# Side-chain swaps in a minibinder against a nucleotidyltransferase domain protein

The target was a nucleotidyltransferase domain-containing protein from the Terrabacteria group.

Target sequence: MKPRTSVVGLNDAYLDRIVESVTAAAPVESIFLFGSYARGEQTPESDIDLYVITDGSERPLTAGGRIRRNLLWMSHPRDVICSDRKGYESRKDDLSAVEHSVSREGVVLYG

Starting binder sequence: SIEEERAKQKALDQIMALIKEIMRLLKKLSLKTSRARDTKLRFVAVARSVETERHDDVTAEGAILFKGLIQRTLRTVKELLAQ

Predicted starting complex, target first:
């Protein structure tokens, strides 16, 4: 995982607001940035890709709905993937899973 | 309410249809670019979540919003196939 100081093209205040919006919407353990923004390959049209580990107190899809609604203020298109810790850990070593990309290239925004 | 449950179920049915269409199109997609690979990886994760999780806690508003995001993915996949 990479530190958030490695992120190019998104300022700290924008990232802080994303973290605040996500953590206010659901009980969250971790937030990772992945995809083109995490690799420094973004274009102006690129999605901001977020992977959120929830605490398992509710279904990830349900927590994800509140998170997605709380991110509607964002000017960038975005995608949000939610999982609990067990789901993340079980898939992070699977080369065909998005969690593998997150574990290899992800930027820690929270947790 | 009965109206809210109907709207939710309609949105969920539409989501399931969109997932089937996107998965069909993804089979045709060349994975030569990072954008194509990222799009496929993200969507496979979304499809897994929708197909395996229970939906009883999902609101009609949440389902409708989620449908919109999946419709955007469909547009992205069609754009990638046209390249």

Nothing was measured in a laboratory: every structure and every effect came from computational prediction.

## Helix 2 and the target's aspartates

The swap R42K, in binder helix 2, was predicted to render the binder far more potent at binding than the starting design. The arginine had formed salt bridges with target D47, D49 and D79 and rested against target F34. Lysine kept all of these and also reached target I81. Its compact charged tip may have fitted among the aspartates better than arginine's broad guanidinium group. This variant became the running best.

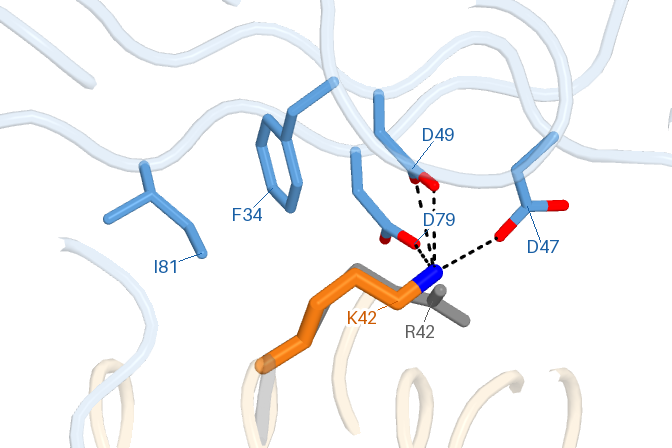
R42K is shown with the old side chain in gray, the new one in orange, and target F34, D47, D49, D79 and I81 in blue. Dashes in these pictures mark polar contacts in a single prediction; the description keeps to bonds found in a majority of the models.

## The loop and helix 3

According to the model, D57N in the loop and E61D in helix 3 together weakened the interface. Binder D57 had paired with target R59 and hydrogen-bonded to target T62, whereas the neutral asparagine only grazed them. At binder position 61, aspartate kept the charge but lost the salt bridge to target R69, probably for lack of reach. Either broken pair could have been responsible, and neither swap was kept.

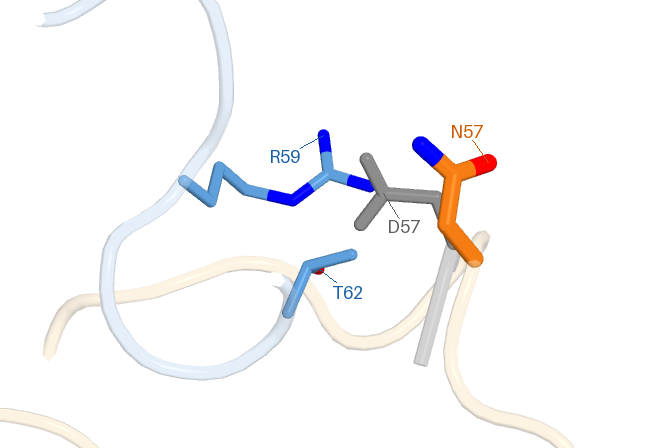
D57N is shown beside target R59 and T62.

For the loop swap R54P, the computed verdict was neutral. Binder R54 had lain against target R59, placing two positive charges close together. Proline preserved the contact without the charge, which suggested that the repulsion had cost little. The running best was unchanged.

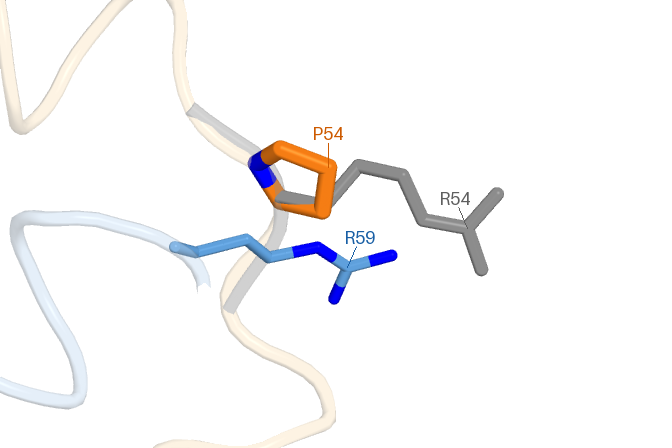
R54P is shown beside target R59.

The predicted affinity of the variant combining R54Q and L65F was lower than that of the running best. Glutamine, like proline, stayed against target R59. In helix 3, binder L65 had nestled against target R69 and L72, but phenylalanine made only glancing contact with target R68 and L72. A poor fit of the rigid ring seemed the likelier cause, although it was not tested alone. Both swaps were discarded.

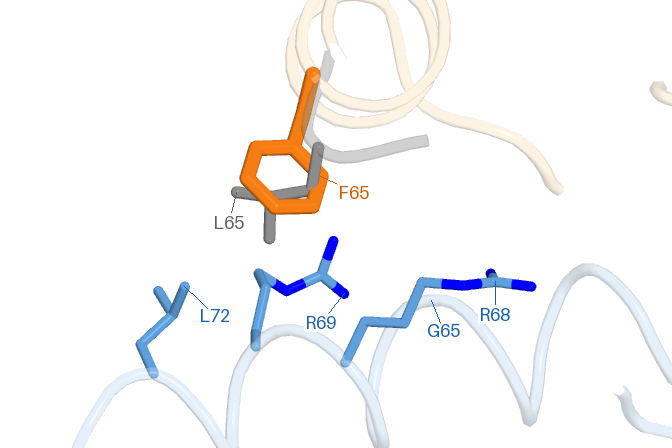
L65F is shown with target G65, R68, R69 and L72.

Together, M23K in helix 1 and F66L in helix 3 were expected to improve binding. Binder position 23 had no lasting contact with the target in either form. Binder F66 had pressed against target L61 and R68, which leucine scarcely reached, while the neighbouring binder L65 gained contact with target R68. Removing the ring may have let the helix settle, but the contacts did not clearly explain the gain, and neither swap could be credited alone. Both joined R42K in the running best.

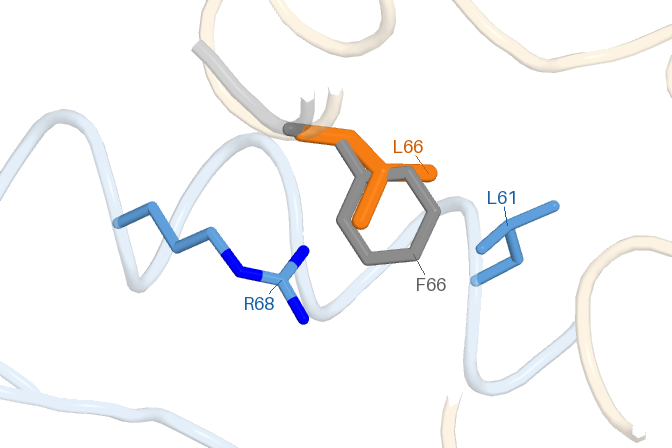
F66L is shown with target L61 and R68.

Where L65Q and R72M were made in helix 3, modelled affinity fell. Glutamine gave up the leucine's close fit against target R68, R69 and L72. Binder R72 had formed salt bridges with target D47 and D79 and touched target P77, whereas methionine found no stable partner. Nonpolar packing and charge pairing were thus lost together, and their costs could not be separated. The running best stood.

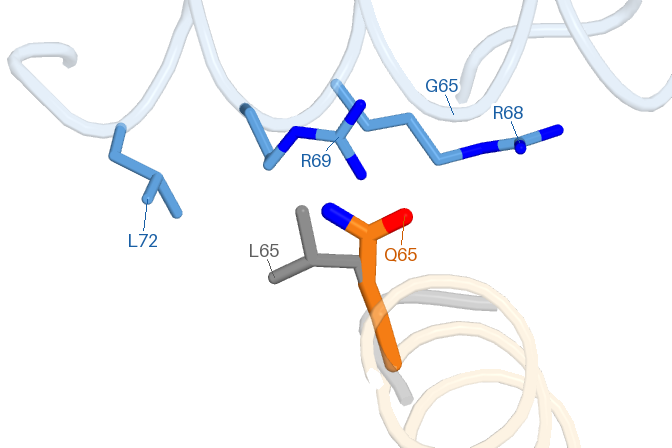
L65Q is shown with target G65, R68, R69 and L72.

## Packing along the helices and loop

L41A, in helix 2, left the binder about as potent as the running best in the prediction. Leucine had spanned target S96, A97 and V98, while alanine reached only the last of these. The extra coverage apparently contributed little. Like every neutral swap, this one was not carried forward.

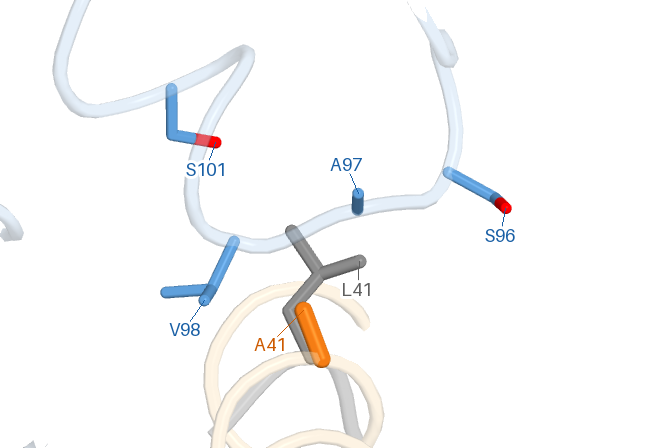
L41A is shown with target S96, A97, V98 and S101.

The model indicated that R54K with G62A left the strength of the interface essentially intact. Lysine reproduced the arginine's like-charge contact with target R59. In helix 3, alanine's added methyl group settled on target G65, which the binder's glycine had hardly reached. Binder A45 lost target V98 and binder L65 lost target R68, so small gains and losses may have cancelled.

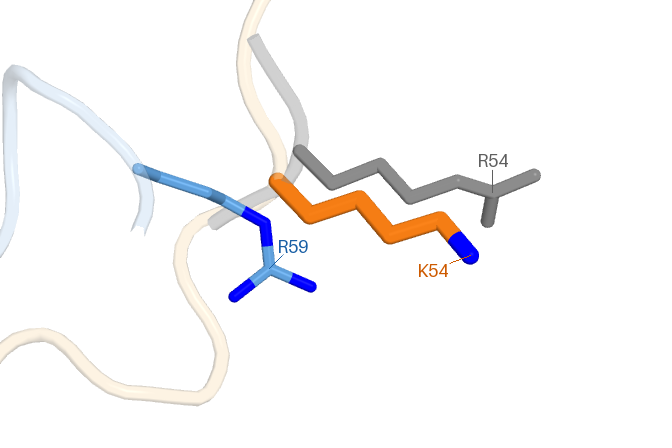
R54K is shown beside target R59.

The loop swap E53A drew a computed verdict of no real change. Glutamate had lain along target P60 and L61 and hydrogen-bonded to the latter's backbone, while alanine merely brushed target R59 and L61. The backbone of binder T52 gained a hydrogen bond to target R59, so the loop may have compensated by rearranging.

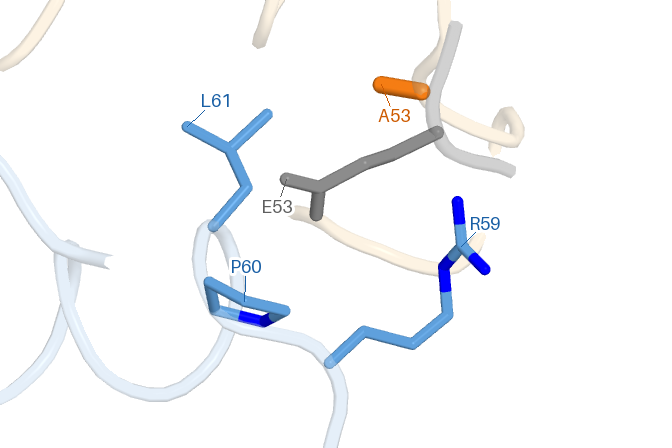
E53A is shown with target R59, P60 and L61.

## The surface around target R39

Affinity for the variant carrying D38Y in helix 2 and D56L in the loop was predicted to be far lower than for the running best. Tyrosine exchanged the aspartate's salt bridge to target R39 for hydrogen bonds to target R39 and E105, with packing that extended to target F34, G35 and S101. Binder D56 had been marginally in touch with target R59, and leucine instead leaned on target L61. These added contacts did not explain so large a loss. Crowding by the ring and removal of two negative charges near target arginines were both possible causes. The pair was rejected.

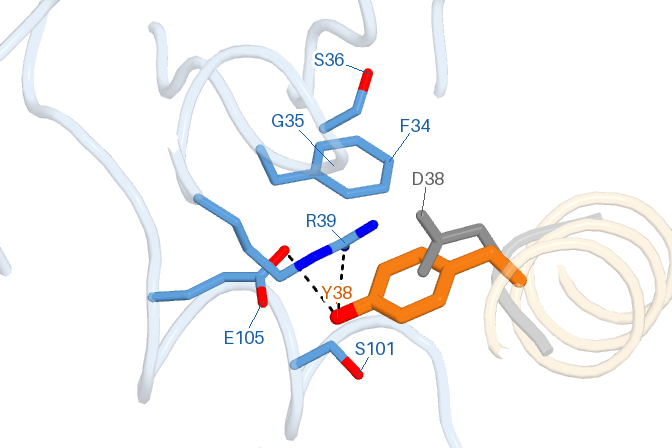
D38Y is shown with target F34, G35, S36, R39, S101 and E105.

D38Q alone was expected to leave binding much as it was. Glutamine lost the salt bridge and only skimmed target F34 and R39, but it also removed a negative charge from beside target D49. The aspartate's attraction and repulsion may have been roughly in balance.

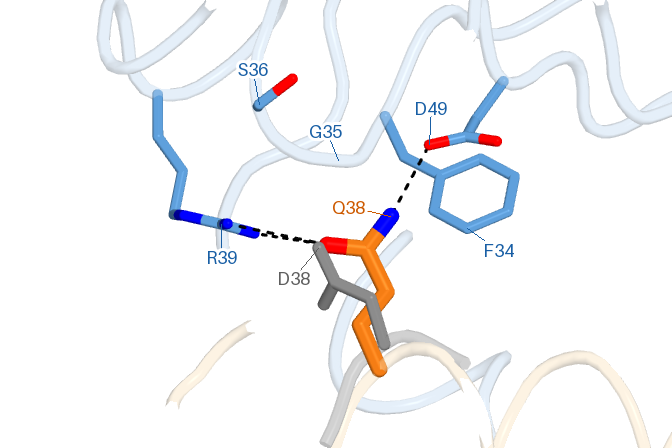
D38Q is shown with target F34, G35, S36, R39 and D49.

With D38N, computed affinity was preserved. Asparagine also gave up the salt bridge to target R39, and it turned the like-charge approach to target D49 into a hydrogen bond. The two amides suggested that binder position 38 did not need a charge, although neither displaced the aspartate in the running best.

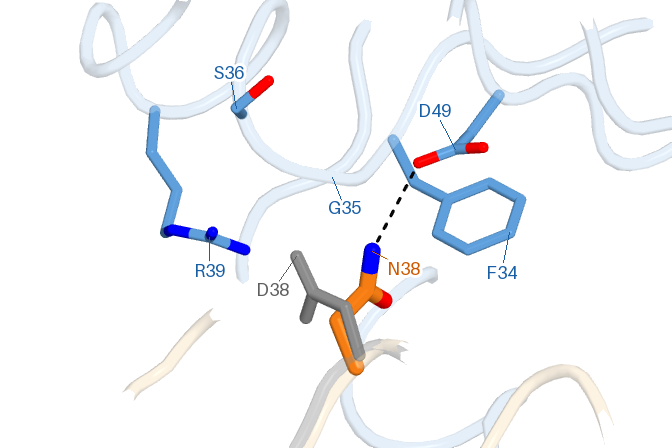
D38N is shown with target F34, G35, S36, R39 and D49.

## The length of helix 2 and the adjoining loop

A45M in helix 2 and E53R in the loop were predicted to make the binder far less potent than the running best. Methionine retained the alanine's contacts with target I81 and V98 and added target R91. Arginine lost the glutamate's hold on target P60 and L61, and binder R54 no longer rested on target R59. Since E53A had been tolerated, losing the glutamate seemed an insufficient explanation. A new positive charge near target R59, excess bulk at binder position 45, or both may have done the damage. Neither swap was retained.

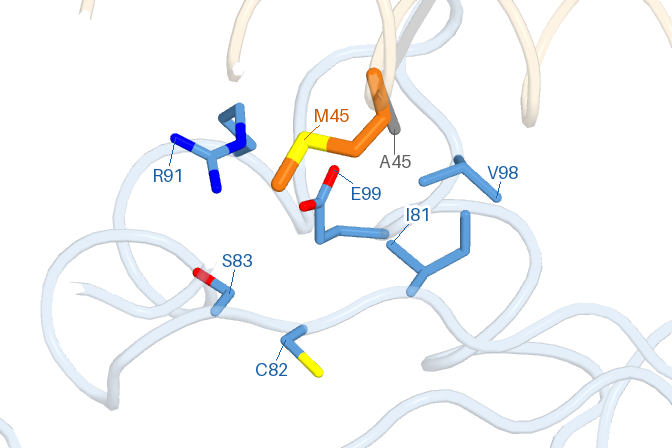
A45M is shown with target I81, C82, S83, R91, V98 and E99.

In the model, S34Q with R54Y neither strengthened nor weakened the interface appreciably. Binder S34, in helix 2, had hydrogen-bonded to target E41, and glutamine lay against target R39 instead. Tyrosine kept the loop's contact with target R59 without the repulsion, again with no evident benefit.

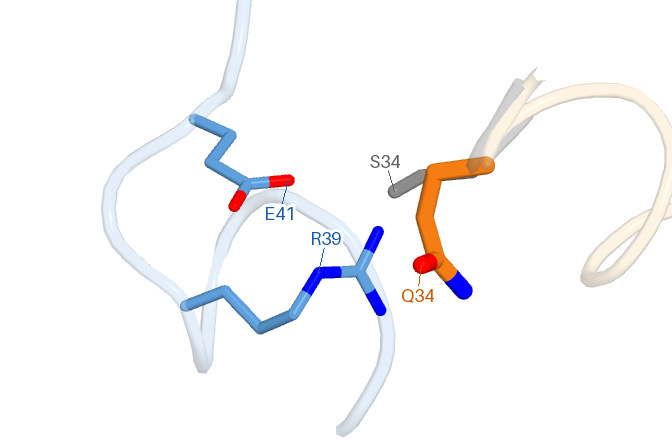
S34Q is shown with target R39 and E41.

The predicted verdict on S34R with R54K was neutral. Arginine traded the serine's hydrogen bond for a salt bridge to target E105, but it also lay against the positive target R39, which may have offset that attraction. Lysine again behaved like the original arginine beside target R59.

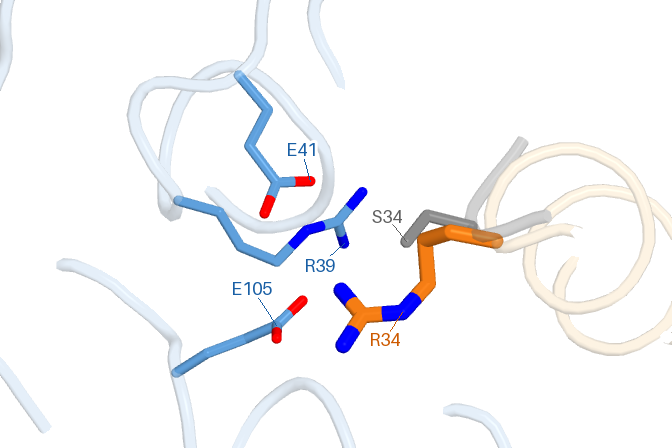
S34R is shown with target R39, E41 and E105.

The modelled affinity of the E53L variant seemed to match that of the running best. Leucine stayed against target L61 but lost the backbone hydrogen bond and the contact with target P60. As with E53A, the backbone of binder T52 bonded to target R59, consistent with an adaptable loop.

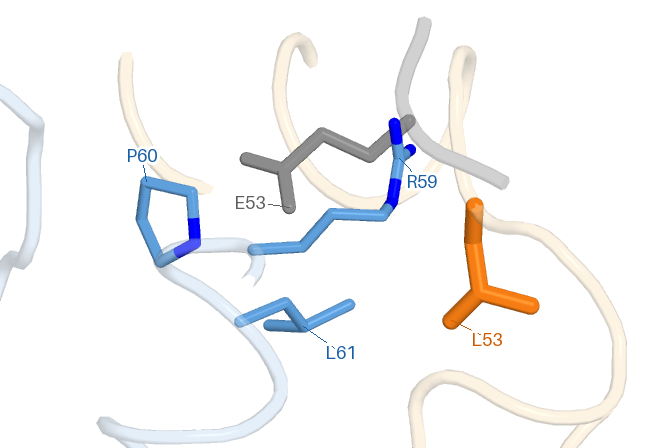
E53L is shown with target R59, P60 and L61.

K42N and S49Q, both in helix 2, were expected to leave binding about the same. Asparagine lost the lysine's salt bridges, yet it hydrogen-bonded to target D49 and D79 and fitted against target F34 and I81. Binder R72 also lost its salt bridge to target D79. Glutamine made firmer contact with target L61 than serine had and bonded to the backbone of target C82. These new interactions may have made up for the lost charge pairs, but the swaps were not tested separately, and neither was adopted.

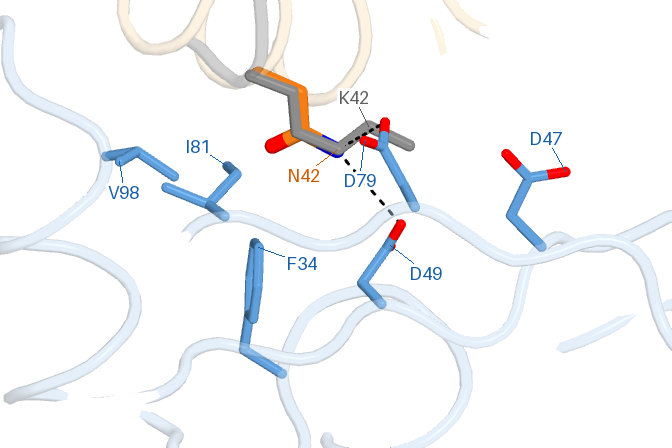
K42N is shown with target F34, D47, D49, D79, I81 and V98.

## The interface as a whole

The best design overall carried M23K, R42K and F66L. It was predicted to bind far better than the start, and its interface was modelled with confidence.

Final binder sequence: SIEEERAKQKALDQIMALIKEIKRLLKKLSLKTSRARDTKLKFVAVARSVETERHDDVTAEGAILLKGLIQRTLRTVKELLAQ

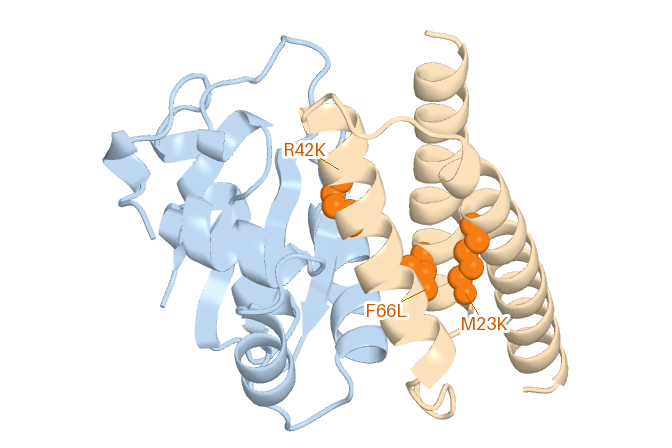
The final complex is shown with the target in pale blue, the binder in pale orange, and the side chains that differ from the start as orange spheres.

The predictions favored a binder that met the target's D47, D49 and D79 with lysine at position 42, supported by arginine at 72. Lysine over arginine at 42 was the clearest single preference, although asparagine served about as well when accompanied by glutamine at 49. The favored design answered target R59 and R69 with binder D57 and E61, and placed binder L65 against target R68, R69 and L72. It kept a small alanine at 45, and leucine at 66 was preferred to phenylalanine when paired with M23K. Binder R48, paired with target E99, and binder L69, against target R68, also lined the interface but were never varied.

Binder positions 34, 41, 54 and 62 tolerated the alternatives seen in the neutral variants, as did 38 with amides and 53 with alanine or leucine. The predictions disfavored trimming or neutralizing the acids at 57 and 61, putting phenylalanine or glutamine at 65, and removing the charge at 72. They were most strongly against tyrosine at 38 with leucine at 56, and methionine at 45 with arginine at 53. Each of these warnings rested on paired swaps, but together they suggested that side-chain size and charge placement mattered more on this surface than simply adding contacts.